Side-chain changes in a minibinder against an actinomycete PH domain-containing protein

An arginine on one strand of the target stands out in this site, meeting both a tryptophan and an aspartate of the starting binder. The target is a PH domain-containing protein from Actinomycetes, possibly a single domain of it, and the binder has 67 residues. Every structure and binding outcome here comes from prediction, not measurement.

Target: MSSQTLAQWVSAIGSAGSLLGFAAYVWIMLLNRKDSVEVRQEQQAQGVTAWLDDGERHERDEDYVLCVHNGGDSPVFNVRCLFSLPSSDDQHAVELALLPPAHDAVRSLPFGSDEVSREELYSAPAVPEMRFTDSHGTHWGRDGHGQLHRVENRGVRRRPDHRSGEDTGRDDSDWETAHRERAGATQS

Starting binder: SIWENDFYITDEQYEEFIKLQEKNGVSEVPEFQRIMKKLEKLDEDDRQTILLIMYKALKEYDEEVNQ

A model of the two together, with the target as the first chain:
Amino acid sequence: MSSQTLAQWVSAIGSAGSLLGFAAYVWIMLLNRKDSVEVRQEQQAQGVTAWLDDGERHERDEDYVLCVHNGGDSPVFNVRCLFSLPSSDDQHAVELALLPPAHDAVRSLPFGSDEVSREELYSAPAVPEMRFTDSHGTHWGRDGHGQLHRVENRGVRRRPDHRSGEDTGRDDSDWETAHRERAGATQS
Amino acid sequence: SIWENDFYITDEQYEEFIKLQEKNGVSEVPEFQRIMKKLEKLDEDDRQTILLIMYKALKEYDEEVNQ
């Protein structure tokens, strides 16, 4: 399922070029990360949307799909969509590693009209929340009301350092053994 | 919320990323090597963000070609 967005890229560029295409987009992100104008970034991010829909409208055999649209002129990355249904406690998540500019991604849902009515599909709780990263490295979220906001990374506390004010050769969480220390913790 | 830690690569993901690079022959590609060197010079937030993006993209690629 998550491979369809990358496969769409591969189809547009050709199989042999898929990794080169990805490398080109990452290179563009590296070049653009300091050149952003905040208003322009927000305007681009406003064009990134998701909704639940009939599979038939998207030429799919499945009853229901999730659609993600990038209306901007730059790719977006690490796209995650989360929604729930009024009839269930379950949350559903869909992920895309990347979504090219001016493209839609379509993902089949693990339920159909036997389990969920169309009326429920279009209900307010089924409106997806989103998270994604733009080509300038800025993180965005869209809540269930369609409101866009910037997202700051939470959960991994940057240790001040220069470091944490002690020689912490045995403090594994700061810099050496925890997965977060591969990233270093000097900023956030 | 389930969105916590979504923007930083974990140690487990990074270890998998290294394995995926070797499996798919990416570690020897000059363009990839240049990107990895550039990452060393970024501040940590940018570095973590780009590493996670590269990991997820390579993981999707691997699943596409090896599934």
């Amino acid at each position: 399922m998550s491979s369809q967005t990358l496969a769409q890229w591969v189809s547009a560029i050709g199989s042999a070029g898929s990794l080169l295409g990805f490398a080109a987009y990452v290179w563009i992100m590296l070049l653009n990360r300091k050149d952003s104008v905040e208003v322009r970034q927000e305007q681009q991010a406003q064009g990134v949307t998701a909704w639940l829909d009939d599979g038939e409208r998207h030429e799919r055999d499945e009853d229901y799909v999730l659609c993600v649209h990038n209306g901007g002129d730059s790719p977006v990355f690490n796209v995650r969509c989360l929604f729930s249904l009024p009839s269930s406690d379950d949350q559903h998540a869909v992920e895309l590693a990347l979504l090219p500019p001016a493209h839609d991604a379509v993902r089949s849902l693990p339920f159909g009209s036997d389990e969920v009515s169309r009326e429920e599909l279009y209900s307010a709780p089924a409106v997806p929340e989103m998270r994604f990263t733009d080509s300038h490295g800025t993180h965005w979220g869209r809540d269930g009301h369609g409101q866009l906001h910037r997202v700051e990374n939470r959960g991994v506390r940057r240790r001040p350092d220069h470091r944490s004010g002690e020689d912490t050769g045995r403090d594994d969480s700061d810099w050496e053994t925890a997965h977060r220390e591969r990233a270093g913790a000097t900023q956030s | 919320s389930i969105w916590e830690n979504d923007f930083y690569i974990t140690d487990e993901q990074y270890e998998e990323f290294i394995k995926l690079q070797e499996k798919n022959g990416v570690s020897e590609v000059p363009e990839f090597q240049r990107i990895m060197k550039k990452l060393e010079k970024l501040d940590e937030d940018d570095r973590q963000t780009i590493l996670l993006i590269m990991y997820k993209a390579l993981k999707e690629y691997d699943e596409e070609v090896n599934q």

That arginine is Arg80. The binder's N-terminal loop lies against it and the target's nearby Leu82, Arg131 and His139, while the binder's second and third helices cover a helical stretch of the target from Leu19 to Leu30. Each mutant is made from the current lead, initially the starting binder, and compared with it.

The first mutant is I9T/D43Y/E44M. Binder Ile9, in the N-terminal loop, grazes target His179, while Asp43 and Glu44, at the start of the third helix, have no lasting contacts. The prediction is no real gain and no real loss, so the lead stays. Thr9 makes a backbone hydrogen bond to target His179 and Met44 rests on Pro160, but the binder shifts and loses its Asp6 backbone bond to target Asn78. These effects may cancel.

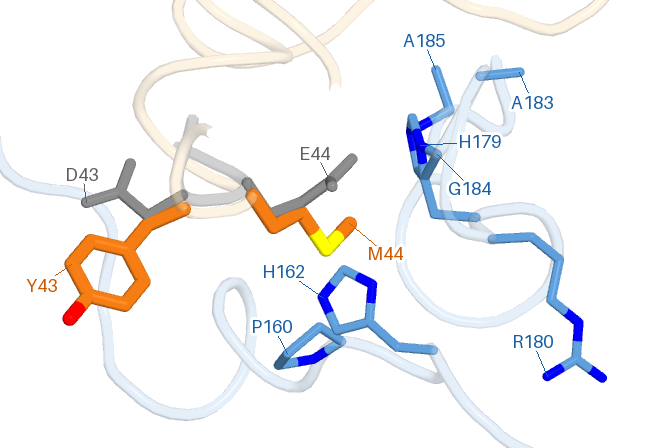
E44M and D43Y near target Pro160 and His179, with old side chains gray, new ones orange and target residues blue. The close-ups each come from a single predicted structure, whose polar contacts are dashed; the description keeps to bonds found in a majority of the models.

I2P/D6Y/Y8F alters the N-terminal loop. Binder Ile2 touches target Leu82, Asp6 forms a salt bridge with Arg80 and a backbone bond to Asn78, and Tyr8 lies against Asn153 and Val156. The changes likely make a much tighter binder, which becomes the current lead. Pro2 keeps Leu82 and adds a backbone bond to Arg80, while Phe8 keeps Asn153. Tyr6 hydrogen-bonds to target Asn78 and the backbone of Arg80, and lies against both Arg80 and Arg131. An aromatic ring with a hydroxyl plausibly suits these long polar side chains, although the three changes share the credit.

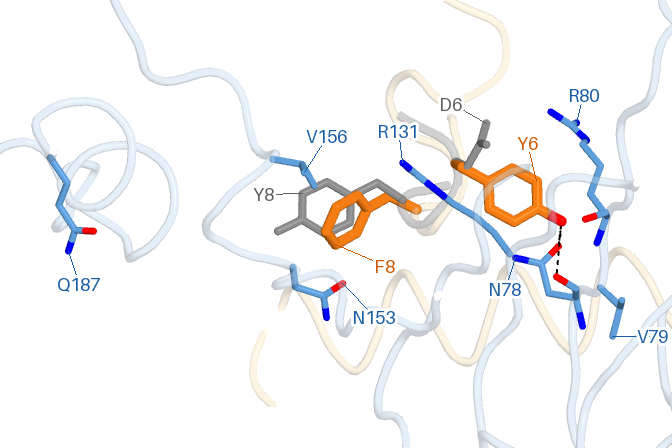
Y8F and D6Y beside target Asn78, Arg80, Arg131 and Asn153.

Y6H/K56Q replaces that tyrosine and the third helix's Lys56, which hydrogen-bonds to target Asn78 close to the like-charged Arg80. Predicted binding is far weaker than that of the current lead. No reliable pose emerges, so new contacts cannot be read. Shortening both of these partners of Asn78 may cost more than relieving the charge repulsion returns.

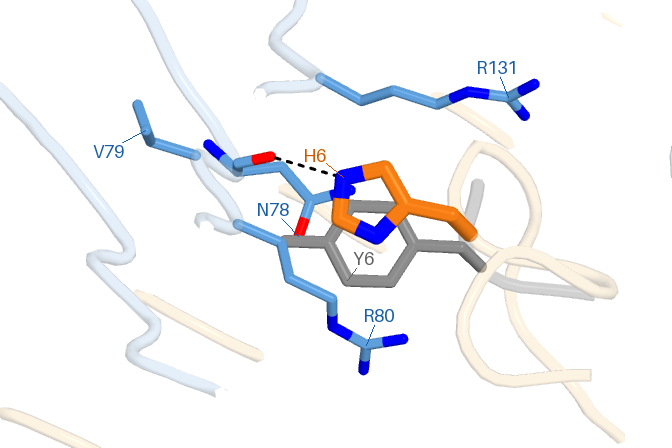
Y6H with target Asn78, Val79, Arg80 and Arg131.

In L42S/D45E/I53V, the original loop residue Leu42 touches target Arg33. In the third helix, Asp45 touches target Arg154 and Ile53 sits among Phe22, Met29, Phe77 and Thr133. After these changes, the binder is expected to hold on far more loosely. Ser42 has no stable partner, Glu45 only brushes target Asn153, and Val53 retains just Met29 and Phe77. The smaller side chains at 42 and 53 probably leave nonpolar surface poorly covered.

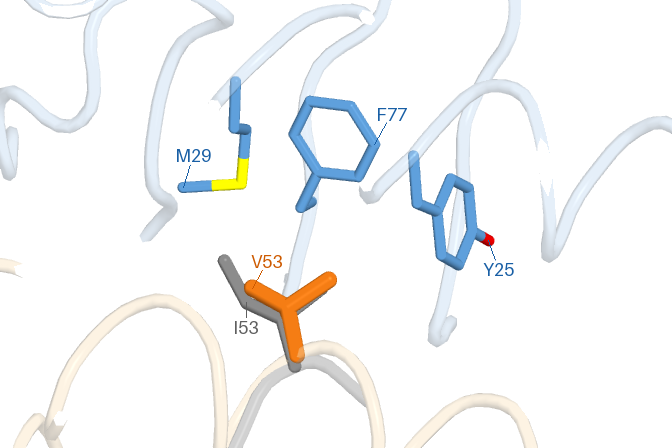
I53V near target Tyr25, Met29 and Phe77, with the old binder laid onto the new pose.

F8N/L42Y changes two binder loop residues, Phe8 on target Asn153 and Leu42 on target Arg33. In the model, this makes the binder bind worse. Asn8 only skims the target, and Tyr42 moves to target Leu31. Binder Tyr6 rearranges its hydrogen bonds and Trp3 loses one to target Glu129, suggesting that the N-terminal loop seats less well.

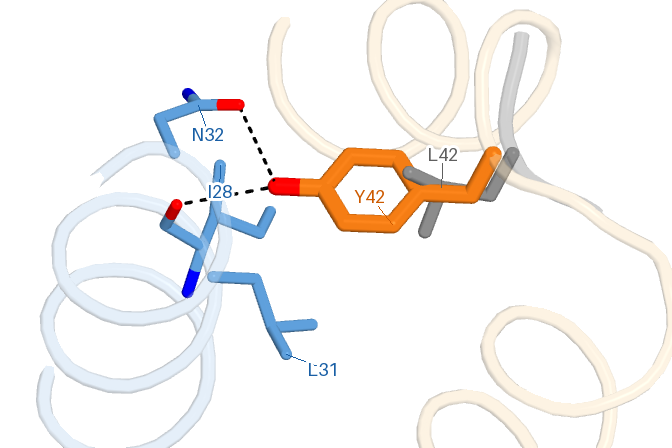
L42Y near target Ile28, Leu31 and Asn32, with the old binder laid onto the new pose.

L52H/E60V falls in the third helix, where Leu52 lightly contacts target Asn78 and Glu60 hydrogen-bonds to the backbone of target Ala97. Carrying these changes, the binder forms a far weaker predicted interaction, with no dependable pose. Valine's side chain cannot make that hydrogen bond and favors helices less, which may contribute.

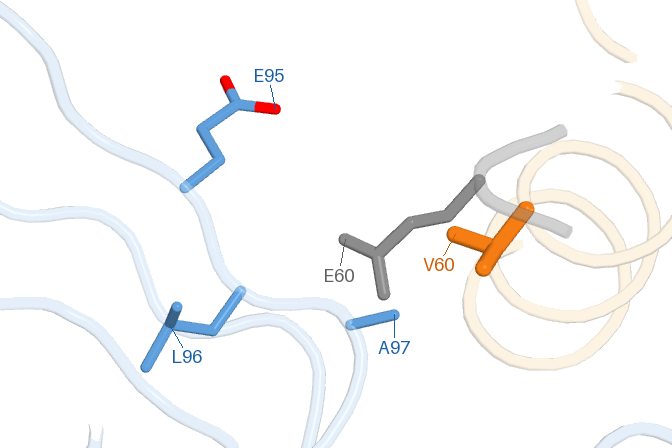
E60V with target Glu95, Leu96 and Ala97.

N5S/R34Y changes loop Asn5, which grazes target Arg158, and Arg34 of the second helix, which grazes target Trp27. The mutant is dropped, with much worse computed binding. The pose moves, Ser5 has no lasting contact, and Tyr34 settles against Trp27. These contacts do not explain so large a loss.

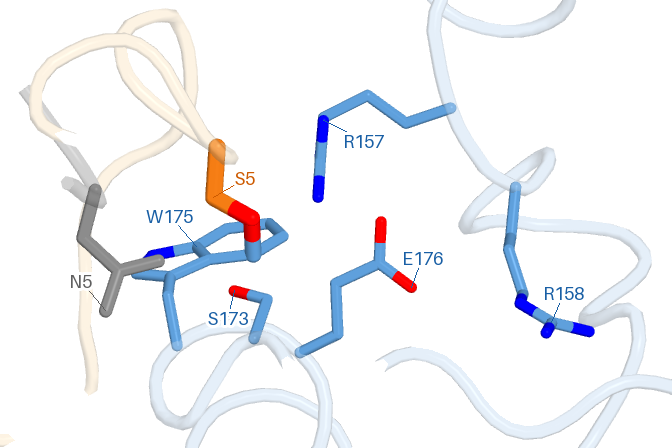
N5S near target Arg157, Arg158 and Trp175.

F7K/E60A replaces binder Phe7, which nestles among target Arg131, Phe132, His139 and Val151, and the Glu60 that bonds to target Ala97. The result is likely a much looser binder, and its placement is uncertain. Lysine would bring positive charge near Arg131 in place of a ring, and alanine cannot supply the side-chain hydrogen bond. Either could be responsible.

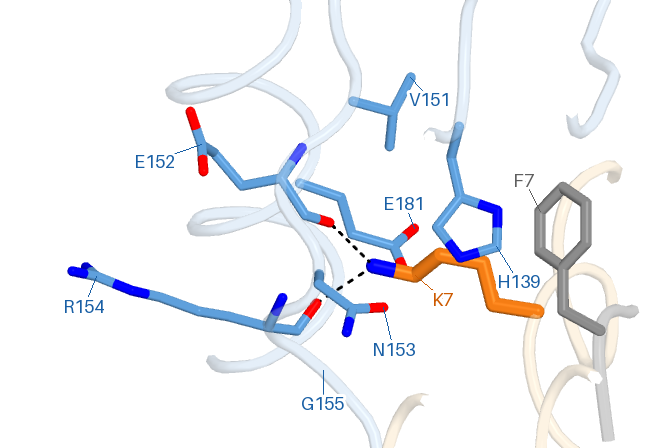
F7K near target His139, Val151 and Asn153.

Y6E/D43R changes binder Tyr6, on target Asn78, Arg80 and Arg131, and loop Asp43, which has no regular partner. Modelled binding is far weaker than that of the current lead. Glu6 forms a salt bridge with Arg80 but lacks the tyrosine's Arg131 contact, and binder Pro2 loses its backbone bond. Arg43 lands near target Arg33. Both the missing ring and this repulsion plausibly hurt.

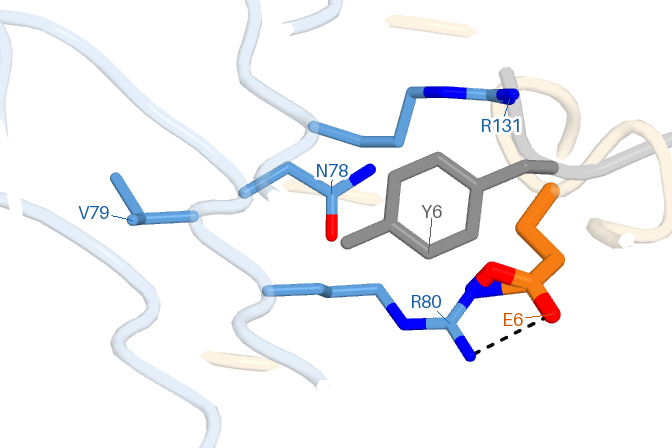
Y6E with target Asn78, Val79, Arg80 and Arg131.

F7V/V29L/R34M again removes Phe7 from its site by target Arg131 and His139. Binder loop Val29 and helical Arg34 only brush target Leu20 and Trp27, respectively. The mutant is predicted to hold the target much more loosely. Leu29 reaches target Trp9 and Met34 lies on Trp27, but Val7 touches only His139 and Asn153, and neighboring Tyr6 loses hydrogen bonds. Valine is probably too small to take the ring's place.

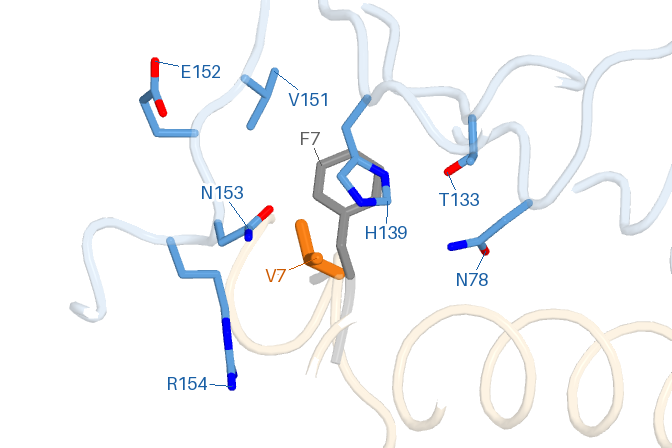
F7V near target Thr133, His139, Val151 and Asn153.

I35Q/Y61E concerns Ile35 in the second helix, on target Ala23, Val26 and Trp27, and Tyr61 in the third, on target Leu19. The changes make the binder bind far worse in the prediction, which finds no trustworthy pose. Polar and charged side chains are presumably a poor match for this hydrophobic face.

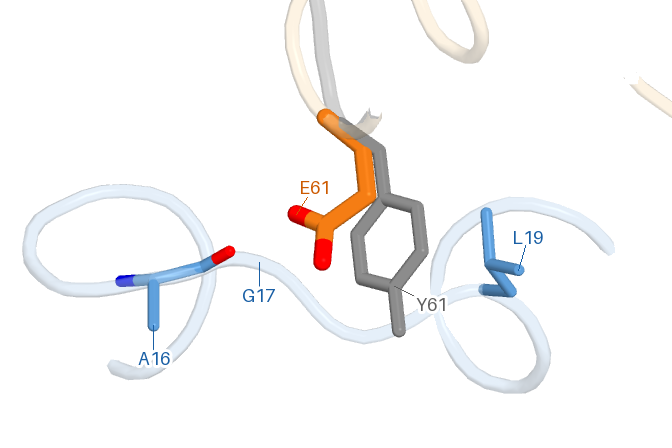
Y61E near target Ala16, Gly17 and Leu19, with the mutant laid onto the earlier design's pose.

V29M/E40P changes binder Val29, at the edge of target Leu20, and Glu40 of the second helix, which has no persistent contact. This binder forms a stronger computed interaction and becomes the current lead. Binder Met29 covers target Leu19 and Leu20, and in the shifted pose Glu31 also meets Leu20, while Ile35 trades Trp27 for Leu30. Methionine's flexible reach may suit the two leucines. Pro40 stays off the target but could act through the binder's shape.

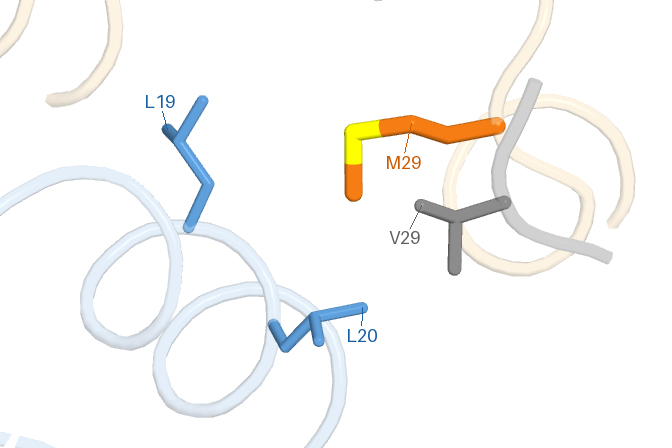
V29M against target Leu19 and Leu20.

Y6D/F8Y restores two starting residues, replacing Tyr6 on target Asn78, Arg80 and Arg131, and Phe8 on Asn153, Arg154 and Gly155. The mutant is set aside, as it is predicted to bind worse. Asp6 regains the Arg80 salt bridge and Tyr8 meets Asn153 and Val156, but binder Pro2 loses its backbone bond and Phe7 leaves target Phe132. Proline alone therefore seems insufficient to sustain the earlier gain.

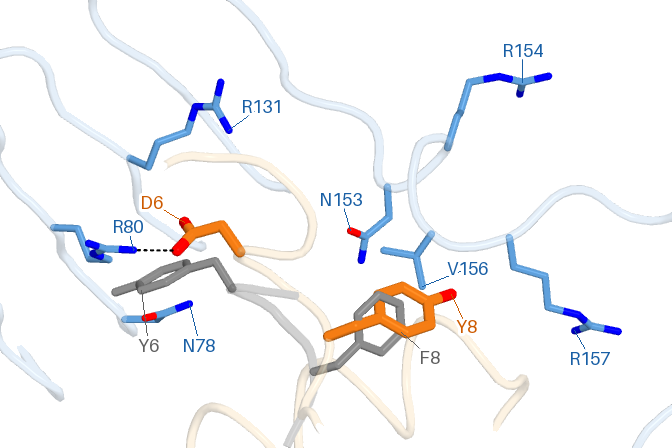
Y6D and F8Y with target Asn78, Arg80, Arg131, Asn153 and Val156.

K41E/E64A changes Lys41 of the second helix, which has no fixed partner, and Glu64 of the third, which skims target Ser15. The pair likely makes a tighter binder, and it becomes the current lead. Ala64 rests on target Trp9, and binder Asp45 gains a salt bridge with target Arg154, while Glu41 remains unengaged. A small nonpolar side chain may fit the tryptophan better than a carboxylate, though the two changes are not separated.

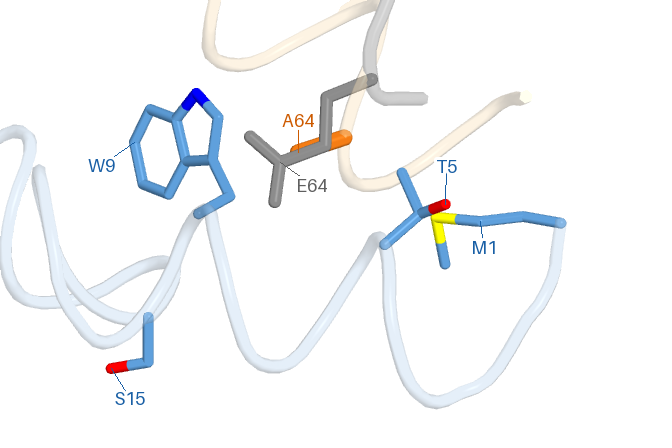
E64A near target Met1, Thr5, Trp9 and Ser15.

E4Q/Q67R alters the binder's ends, where Glu4 has no consistent contact and Gln67 brushes target Met1. Expected binding is weaker than that of the current lead. Neither new residue engages the target. The shifted binder gains helical contacts but loses Phe8's contact with target Asn153 and the Asp45 salt bridge. Added positive charge may be unwelcome near an arginine-rich site, but the contacts give no direct cause.

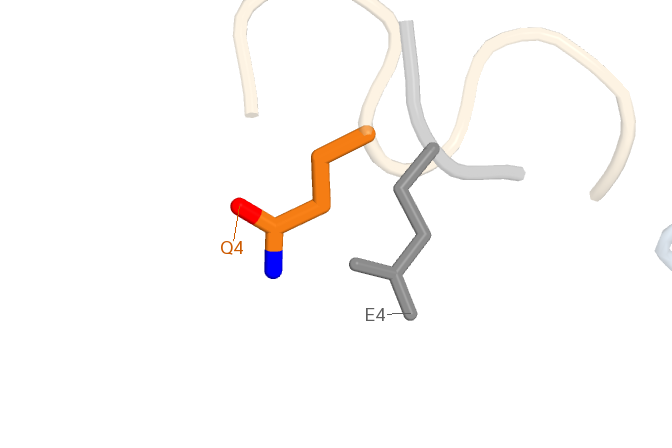
E4Q with the old binder laid onto the new pose and no target residue close enough to draw.

W3D/Y6F changes binder Trp3, which spans target Arg80, Leu82, Glu129, Met130 and Arg131, and Tyr6, with its hydrogen bonds to Asn78 and Arg80. After these changes, the modelled binder holds on far more loosely. Asp3 forms a salt bridge with Arg131 but covers much less of the strands. Phe6 keeps the ring contacts without the hydroxyl's bonds, and Pro2 loses its hold. The salt bridge apparently cannot make up for these losses.

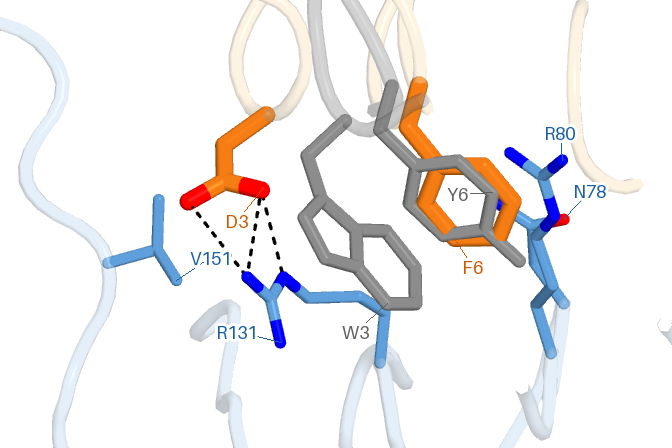
Y6F and W3D near target Asn78, Arg80, Arg131 and Val151, with the old binder laid onto the new pose.

The best design carries I2P/D6Y/Y8F/V29M/E40P/K41E/E64A. It is predicted to bind far better than the starting binder, with a confidently modelled interface.

Final binder: SPWENYFFITDEQYEEFIKLQEKNGVSEMPEFQRIMKKLPELDEDDRQTILLIMYKALKEYDEAVNQ

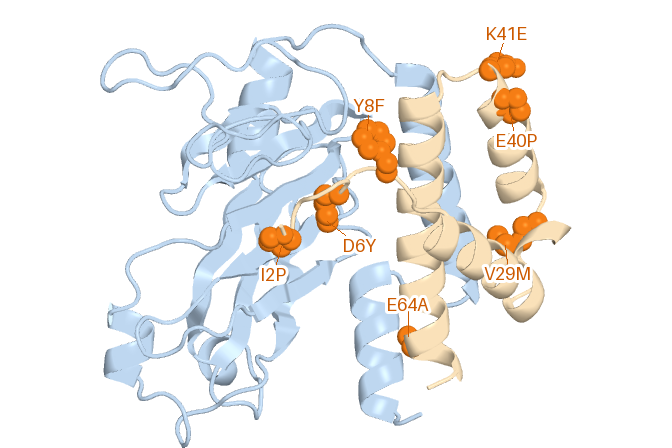
The final complex, with the target pale blue, the binder pale orange and side chains that differ from the start as orange spheres.

Because every mutant combines changes, preferences at single positions are inferences. The predictions favor an aromatic N-terminal loop: Trp3 across the target's strands, Tyr6 bonding to target Asn78 and Arg80, Phe7 by Arg131 and His139, and Phe8 on Asn153, with Pro2 on Leu82. Against the target's helices they favor nonpolar side chains, namely binder Met29, Ile35, Leu42, Ile53 and Tyr61, with a small Ala64 at target Trp9. The favored designs also keep binder Lys56 and Glu60 hydrogen-bonding to target Asn78 and Ala97, and the best pairs Asp45 and Asp46 with target Arg154 and Arg33. The predictions argue against trading the loop's rings for salt bridges, shrinking the hydrophobic contacts or making them polar, and adding positive charge beside the target's arginines.